# Side-chain swaps in a minibinder against CyaY

The target is the bacterial iron-sulfur cluster assembly protein CyaY.

Target sequence: MNESEFSQKVDDTLEQIEEVLDTAETDIDFMNNGGVLTVVCENKTQVIFTRQTPVKQLWLAAKSGGFHFDFNGETWARDSDGALLKDVLTAILSEQAGEQFSFDL

Starting binder sequence: SNLRKVSLAEVERLAAEVAEGPYRKFVEESLAKVRKYKEKVGDDSDEKLQQMMREFKLMLEIIKKQLED

Backbone model:
């Protein structure tokens, strides 16, 4: 995957996340500035997505810690343990927002 | 326009400041990845390292701004 394809995959992934968050029942706000997606949960805790283009990774900062994902050709998987972005993000938002989301990433 | 070069020292200073807050683990693990890449290329002026540092610096600035609210 070249850098252009990586950038497009990140953009598509962030758009998919935004679409699901638009359906939130709790008070969740989000903004995408310069390709960085910031999610603000009702309790004011945040989840922040950015990209690291030279290493082709999606980076996620959450209250619970940091997550660095590789695209394996099918989905985003954490570089340290293979955990899937969709599962990690669902767990993060369950804790930070108290809401269960289903992401098809 | 020409982008100003970013030094690893500049990134480390900002990371240390942000690491005082609730995202310390993210910051430390992410900085370790940047340092590893710097060791590989040996030069702060490497274009890919510069892009890494700029992208990481942007994230750190966003986190810092939110902590200041």
């Amino acid at each position: 995957m070249n850098e252009s394809e990586f950038s497009q995959k990140v953009d598509d992934t962030l758009e998919q996340i935004e679409e699901v968050l638009d359906t939130a029942e709790t008070d969740i706000d989000f903004m995408n500035n310069g390709g960085v997606l910031t999610v603000v949960c009702e309790n004011k805790t945040q989840v922040i997505f950015t990209r690291q283009t030279p290493v082709k990774q999606l980076w996620l900062a959450a209250k619970s810690g940091g997550f660095h994902f590789d695209f394996n050709g099918e989905t985003w998987a954490r570089d340290s343990d293979g955990a899937l972005l969709k599962d990690v993000l669902t767990a993060i938002l369950s804790e930070q927002a108290g809401e269960q989301f289903s992401f098809d990433l | 326009s020409n982008l100003r070069k970013v030094s690893l020292a500049e990134v480390e200073r900002l990371a240390a400041e942000v690491a005082e807050g609730p995202y310390r683990k993210f910051v430390e693990e992410s900085l370790a990845k940047v340092r590893k890449y710097k060791e590989k290329v040996g030069d702060d002026s490497d274009e890919k390292l510069q892009q890494m540092m700029r992208e990481f610096k942007l994230m750190l600035e966003i986190i810092k701004k939110q902590l200041e609210d």

Every structure and outcome here comes from computational prediction, with nothing measured in a lab.

## Round 1: K33R and E55D

What happens when the binder takes K33R in helix 2 and E55D in helix 3?

Result: The pair ranks about level with the starting design, which remains the running best. Binder Arg33 keeps the lysine's packing on target Trp59 and His68 and its salt bridge to Asp79, adding a hydrogen bond to His68. The shorter Asp55 loses the glutamate's hydrogen bonds to target Thr53. The effects may cancel, or each may be small.

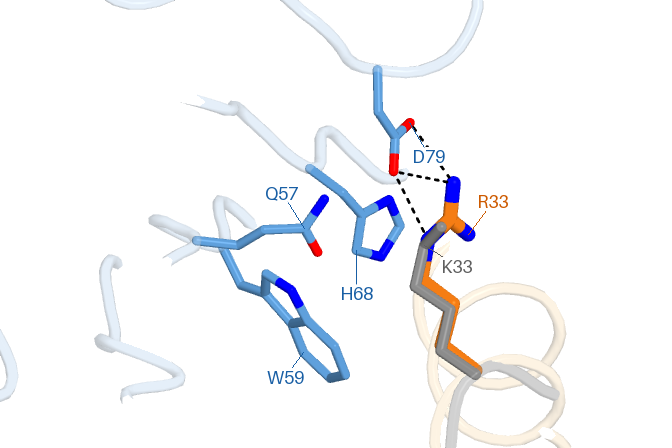
K33R beside target Trp59, His68 and Asp79, with the old side chain gray, the new one orange and target residues blue. The close-ups each come from a single predicted structure, whose polar contacts are dashed; some don't hold up in repeat predictions, and the text doesn't count them.

## Round 2: Y23I and S30F

How does the binder fare with Y23I and S30F, both in helix 2?

Result: It ranks worse, and neither swap is kept. Binder Tyr23 hydrogen-bonds to the backbone of target Gln46 and rests against Ala61 and Ala62, whereas isoleucine finds no lasting contact. Binder Phe30 still meets target Trp59 but lacks the serine hydroxyl that bonds to His68. Either loss could contribute.

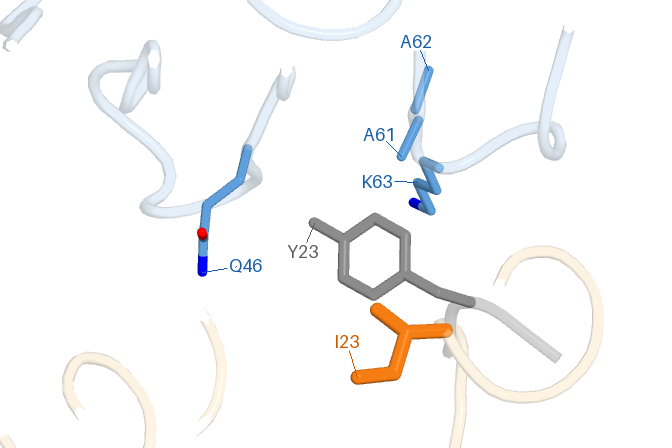
Y23I with target Gln46, Ala61, Ala62 and Lys63.

## Round 3: F26I

What does F26I do in binder helix 2?

Result: It is predicted to weaken binding greatly and is dropped. Binder Phe26 lies across target Trp59, Leu60, Ala61 and Gly66, while isoleucine reaches only Gly66 and His68. Binder Tyr23, Glu55 and Met59 also lose some packing. A broad, flat ring probably covers this strand surface better than a short, branched chain.

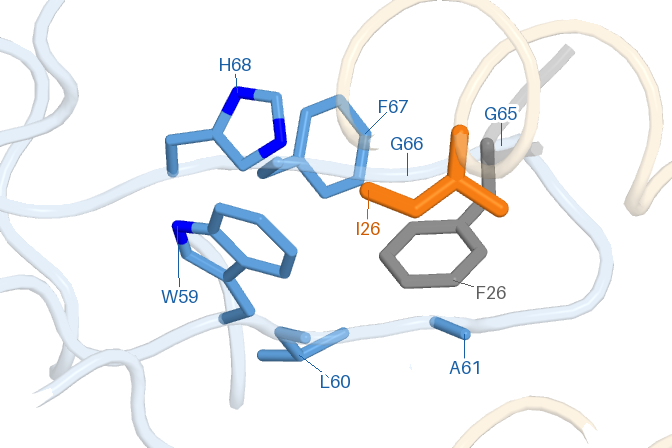
F26I with target Trp59, Leu60, Ala61, Gly66 and His68.

## Round 4: I62A

What follows from shortening a helix 3 side chain with I62A?

Result: The design ranks better and becomes the running best. Binder Ile62 packs against target Val36, which alanine only grazes. Binder Leu58 also leaves Val36, while Met59 gains contact with target Phe49, Trp59 and Leu60. Less bulk may let the helix settle more comfortably on the target's strands.

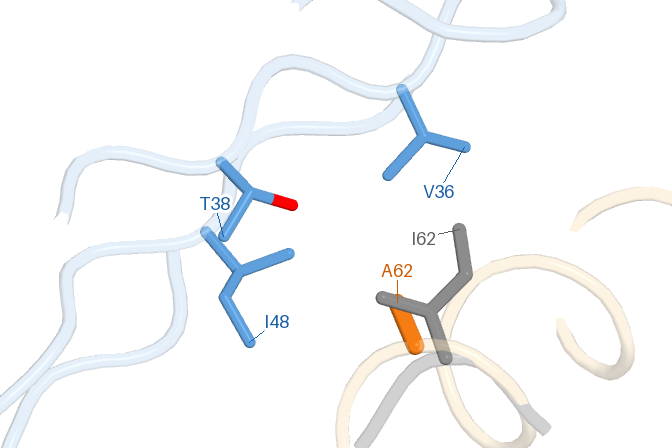
I62A with target Val36, Thr38 and Ile48.

## Round 5: M52F and M59Y

What if M52F and M59Y put aromatic rings in place of helix 3's methionines?

Result: The pair ranks far worse and is set aside. Binder Phe52 retains the methionine's packing but loses its backbone hydrogen bond to target Gln52. Binder Tyr59 bonds to the backbone of target Leu60 and Ala61, and binder Tyr23 moves its hydrogen bond from target Gln46 to target Ala62. The stiff rings may fit less easily than flexible methionines, though neither can be blamed alone.

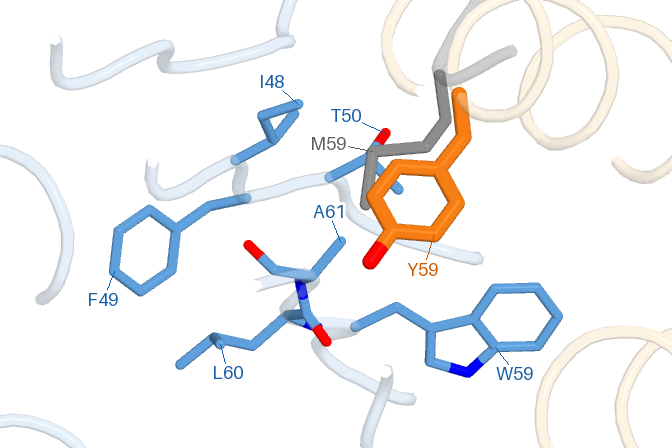
M59Y with target Ile48, Thr50, Trp59, Leu60 and Ala61.

## Round 6: F56Y

How does the design respond when F56Y adds a hydroxyl in helix 3?

Result: The ranking is essentially unchanged, so the binder keeps Phe56. Either ring rests against target Trp59, and the hydroxyl gains no hydrogen bond to the target. The shared ring appears to supply the contact.

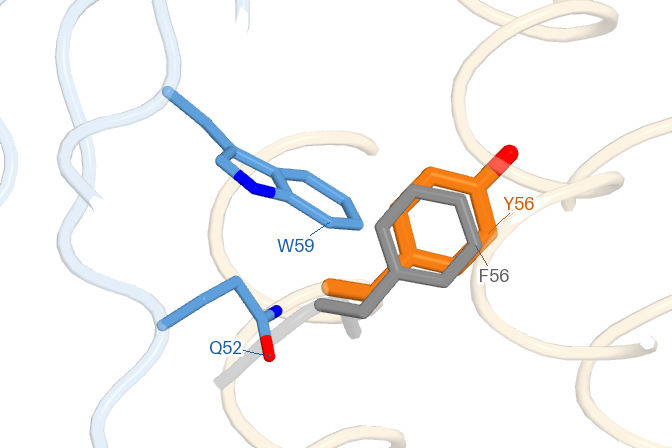
F56Y with target Gln52 and Trp59.

## Round 7: Q51L and M59V

Where do Q51L and M59V, both in helix 3, leave the design?

Result: Together they are predicted to strengthen binding, and both join I62A in the running best. Binder Leu51 meets target Thr53 and Pro54 as glutamine does, but with a nonpolar side chain. Binder Val59 keeps only target Thr50 from the methionine's wide footprint. Leucine may suit the proline surface, or compact valine may ease the fit, but their contributions cannot be separated.

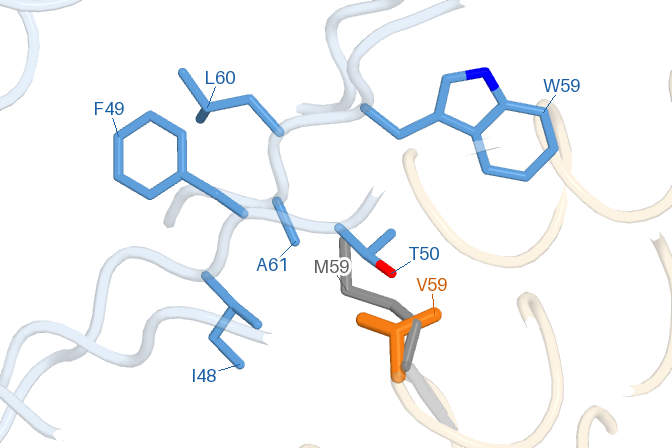
M59V with target Ile48, Thr50, Trp59 and Ala61.

## Round 8: K25R and E55D

What comes of pairing K25R in helix 2 with E55D in helix 3?

Result: Predicted binding weakens sharply, and both are discarded. Binder Lys25 only skims target Gly65, while arginine bonds to the backbone of target Ser64 and brings its positive charge near target Arg78. Binder Asp55 again loses the hydrogen bonds to target Thr53. Since the round 1 pair tolerates E55D, charge repulsion is a plausible cause, although the surrounding design also differs.

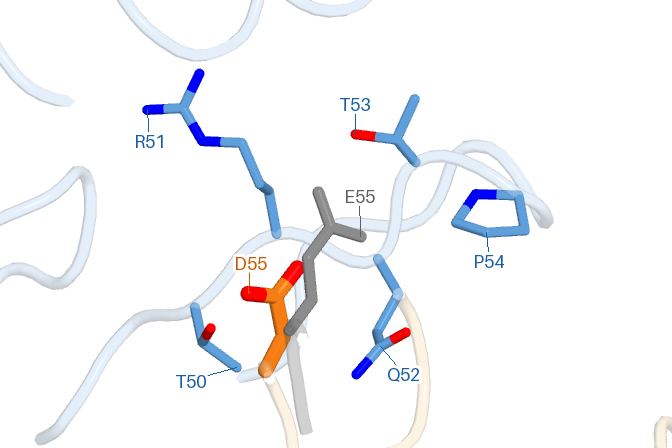
E55D with target Arg51, Gln52 and Thr53.

## Round 9: F26T

How does F26T, a small polar replacement in helix 2, compare?

Result: It ranks far worse, so binder Phe26 stays. Threonine hydrogen-bonds to the backbone of target Ala62, Gly65 and Gly66 but gives up the ring's packing on Trp59 and Leu60. Isoleucine loses that packing too, suggesting that coverage of this strand matters more than added polar contacts.

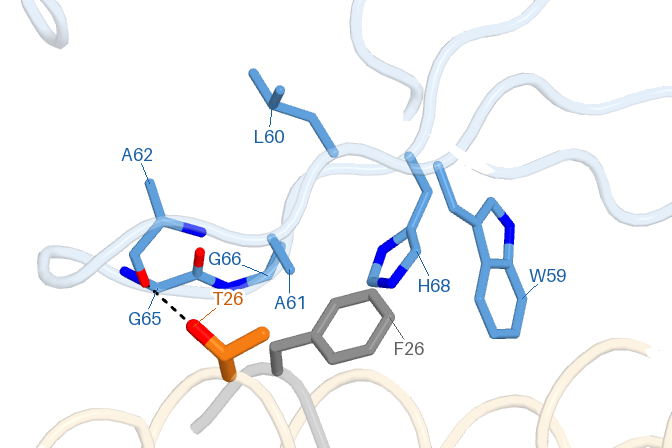
F26T with target Trp59, Leu60, Ala62, Gly65 and Gly66.

## Round 10: S30E

What is the effect of S30E in helix 2?

Result: The swap ranks far below the running best and is not kept. Like serine, glutamate touches target Trp59 and hydrogen-bonds to His68. However, binder Phe26 loses target Leu60, and binder Tyr37 and Met52 lose target Val55. A longer, charged side chain probably fits here only by disturbing the surrounding packing.

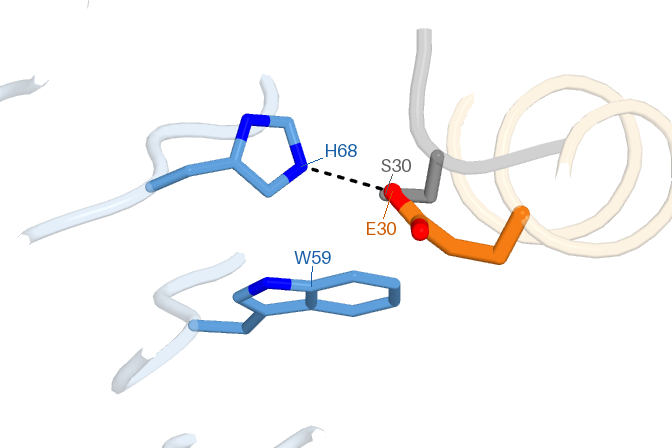
S30E with target Trp59 and His68.

## Round 11: K48G

What happens when K48G removes a side chain from helix 3?

Result: Predicted binding stays about the same, and the running best stands. Glycine loses binder Lys48's salt bridge to target Glu3 and most of its contact with Pro54, while binder Tyr37 picks up that proline. The salt bridge seems dispensable.

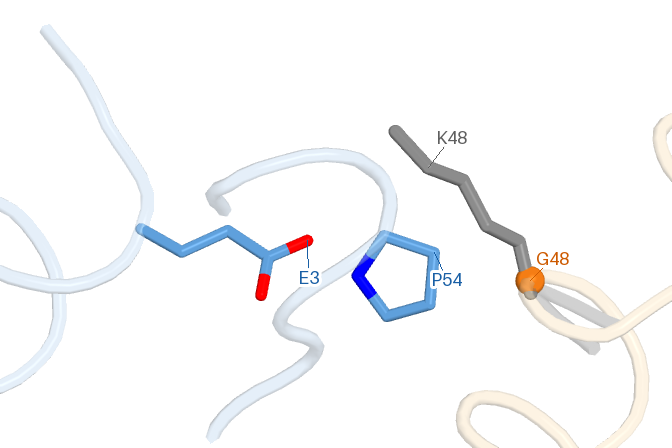
K48G with target Glu3 and Pro54.

## Round 12: Y37L

How does Y37L in helix 2 affect the ranking?

Result: The design ranks worse, so the tyrosine is retained. Binder Tyr37 leans on target Val55, but leucine has no consistent partner, and binder Lys48 slips off target Pro54. The longer aromatic side chain may be needed to reach this small target helix.

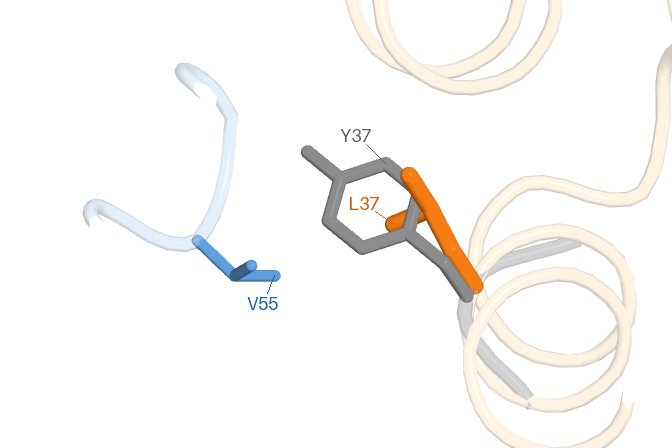
Y37L with target Val55.

## Round 13: K48E

What does the charge reversal K48E do in helix 3?

Result: It ranks roughly even with the running best and is not adopted. Binder Glu48 still contacts target Pro54 but cannot form the salt bridge to Glu3. Along with round 11, this suggests that the charge pair adds little, perhaps because water competes for both partners.

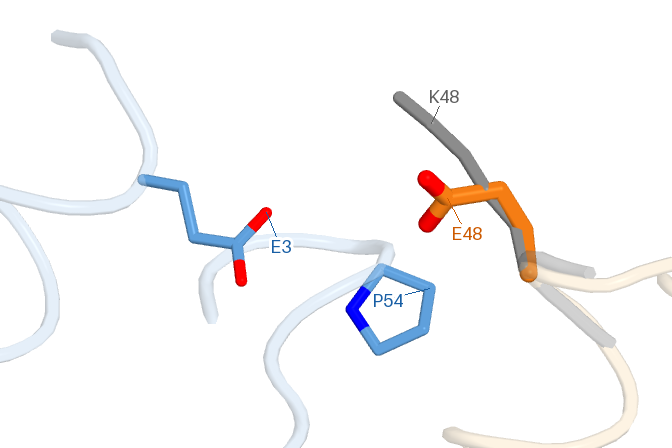
K48E with target Glu3 and Pro54.

## Round 14: R13E and Y23F

What if R13E in helix 1 accompanies Y23F in helix 2?

Result: Binding is predicted to be much weaker, and neither swap carries forward. Binder position 13 has no stable target contact in either form. Binder Phe23 preserves the packing on target Ala61 and Ala62 but cannot hydrogen-bond to the Gln46 backbone. The missing hydroxyl is a likely cause, consistent with round 2, though an indirect effect of the charge reversal remains possible.

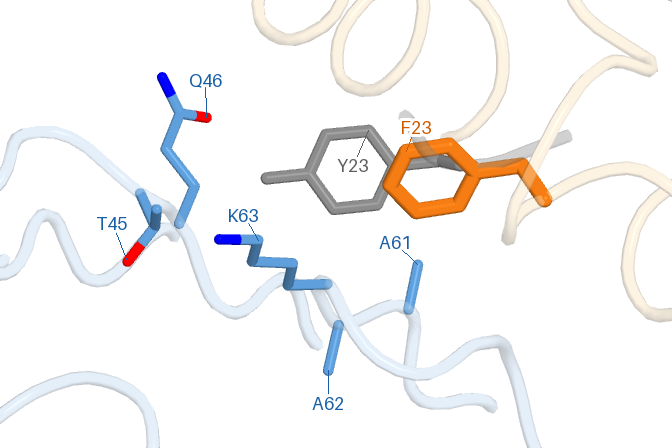
Y23F with target Gln46, Ala61 and Ala62.

## Round 15: E55L

How does the design fare when E55L makes a charged helix 3 position nonpolar?

Result: It ranks better, and E55L enters the running best. Binder Glu55 packs along target Arg51, Gln52 and Thr53 and hydrogen-bonds to Thr53, whereas leucine only brushes the target. The binder shifts, bringing its Pro22 against target Ser64 and moving its Tyr23 hydrogen bond from target Gln46 to the backbone of target Ala62. Leucine's own contacts do not explain the gain, which may come from the new position or from removing a charge at the interface.

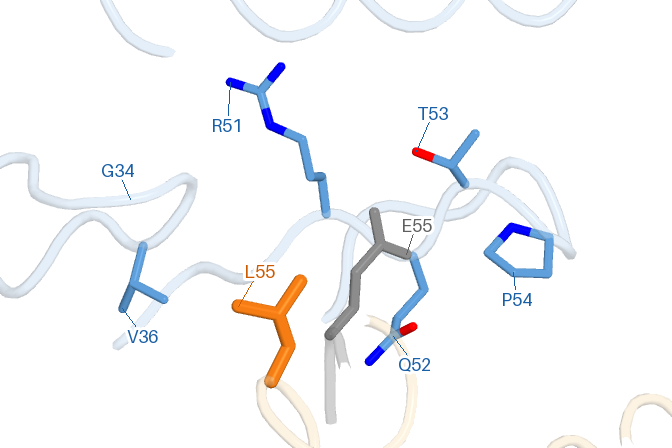
E55L with target Gly34, Val36, Arg51, Gln52 and Thr53.

## Round 16: K25N and S30F

What do K25N and S30F do together in helix 2?

Result: They rank far worse, leaving the running best unchanged. Neither lysine nor asparagine at binder position 25 holds a target contact here. Binder Phe30 reaches target Thr50, Gln52 and Trp59 but loses serine's hydrogen bond to His68. The binder moves, undoing the contacts its Pro22 and Tyr23 gain in round 15. The bulky ring is the likelier cause, though it is not tested alone.

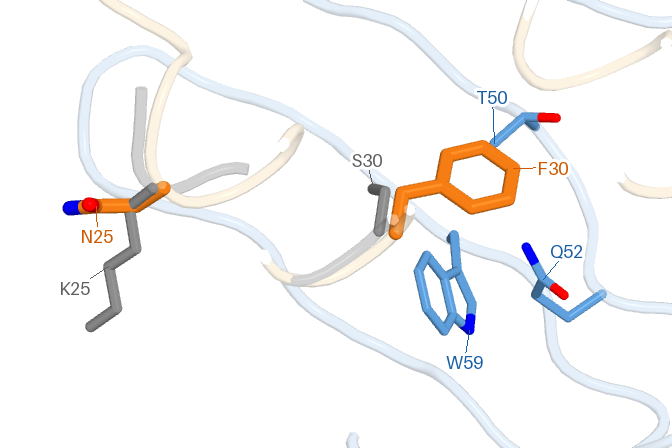
S30F and K25N with target Thr50, Gln52 and Trp59, the old binder overlaid on the new pose.

## Round 17: S30F and A62I

How does S30F in helix 2 combine with A62I, which restores a starting residue in helix 3?

Result: Predicted binding falls steeply, and both swaps are dropped. Binder Phe30 spreads over target Trp59, Leu60, Ala61, Gly66 and His68, but serine's hydrogen bond is lost and the binder shifts again. Binder position 62 touches target Ile48 in either form. Added bulk at either site could be responsible, in keeping with rounds 4 and 10.

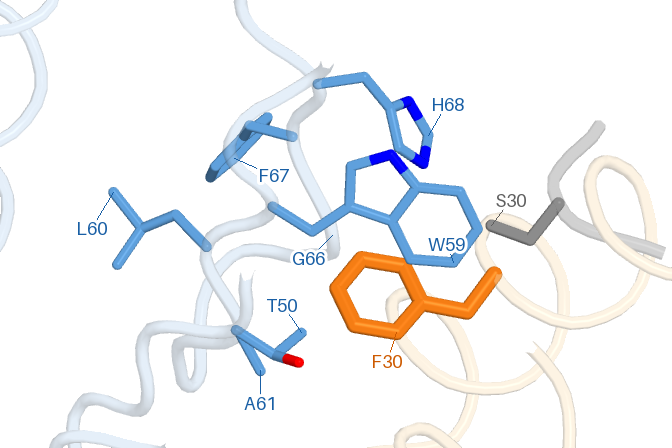
S30F with target Trp59, Leu60, Ala61, Gly66 and His68.

## The overall best design

The design from round 15 carries Q51L, E55L, M59V and I62A. It ranks far better than the start, and its interface is predicted with confidence.

Final sequence: SNLRKVSLAEVERLAAEVAEGPYRKFVEESLAKVRKYKEKVGDDSDEKLQLMMRLFKLVLEAIKKQLED

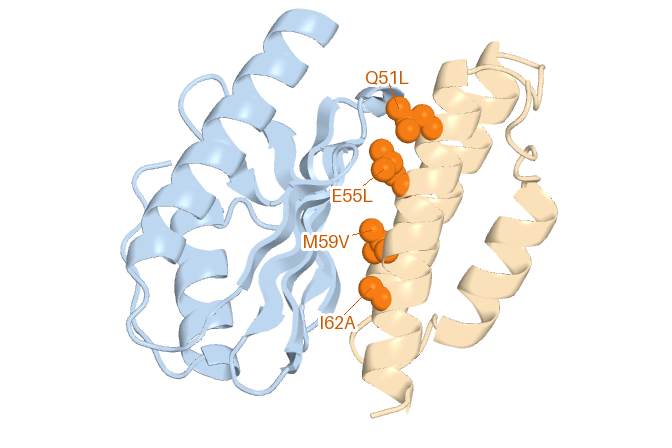
The whole final complex, with the target pale blue, the binder pale orange and side chains that differ from the start as orange spheres.

## What does CyaY want from a binder?

The predictions favor a helix 2 that covers the target from Trp59 to His68. The clearest preferences are phenylalanine at binder position 26, lying over this surface, and a small serine at 30, hydrogen-bonded to target His68. Tyrosine is favored at 37, where it reaches the target's Pro54 and Val55 patch. It also appears preferable at 23, where its hydroxyl meets the target backbone, though that evidence comes from paired swaps.

On helix 3, the predictions favor modest nonpolar side chains: alanine at 62, leucine at 55 and, as a pair, leucine at 51 with valine at 59. Binder position 56 accepts phenylalanine or tyrosine against target Trp59, and position 48 tolerates losing or reversing its charge.

The rankings argue against removing the rings at binder positions 26 and 37 or enlarging position 30. Less certainly, they disfavor losing the hydroxyl at 23, placing arginine at 25 near target Arg78, and adding rings at both 52 and 59. Extra hydrogen bonds or a wider footprint do not by themselves predict stronger binding.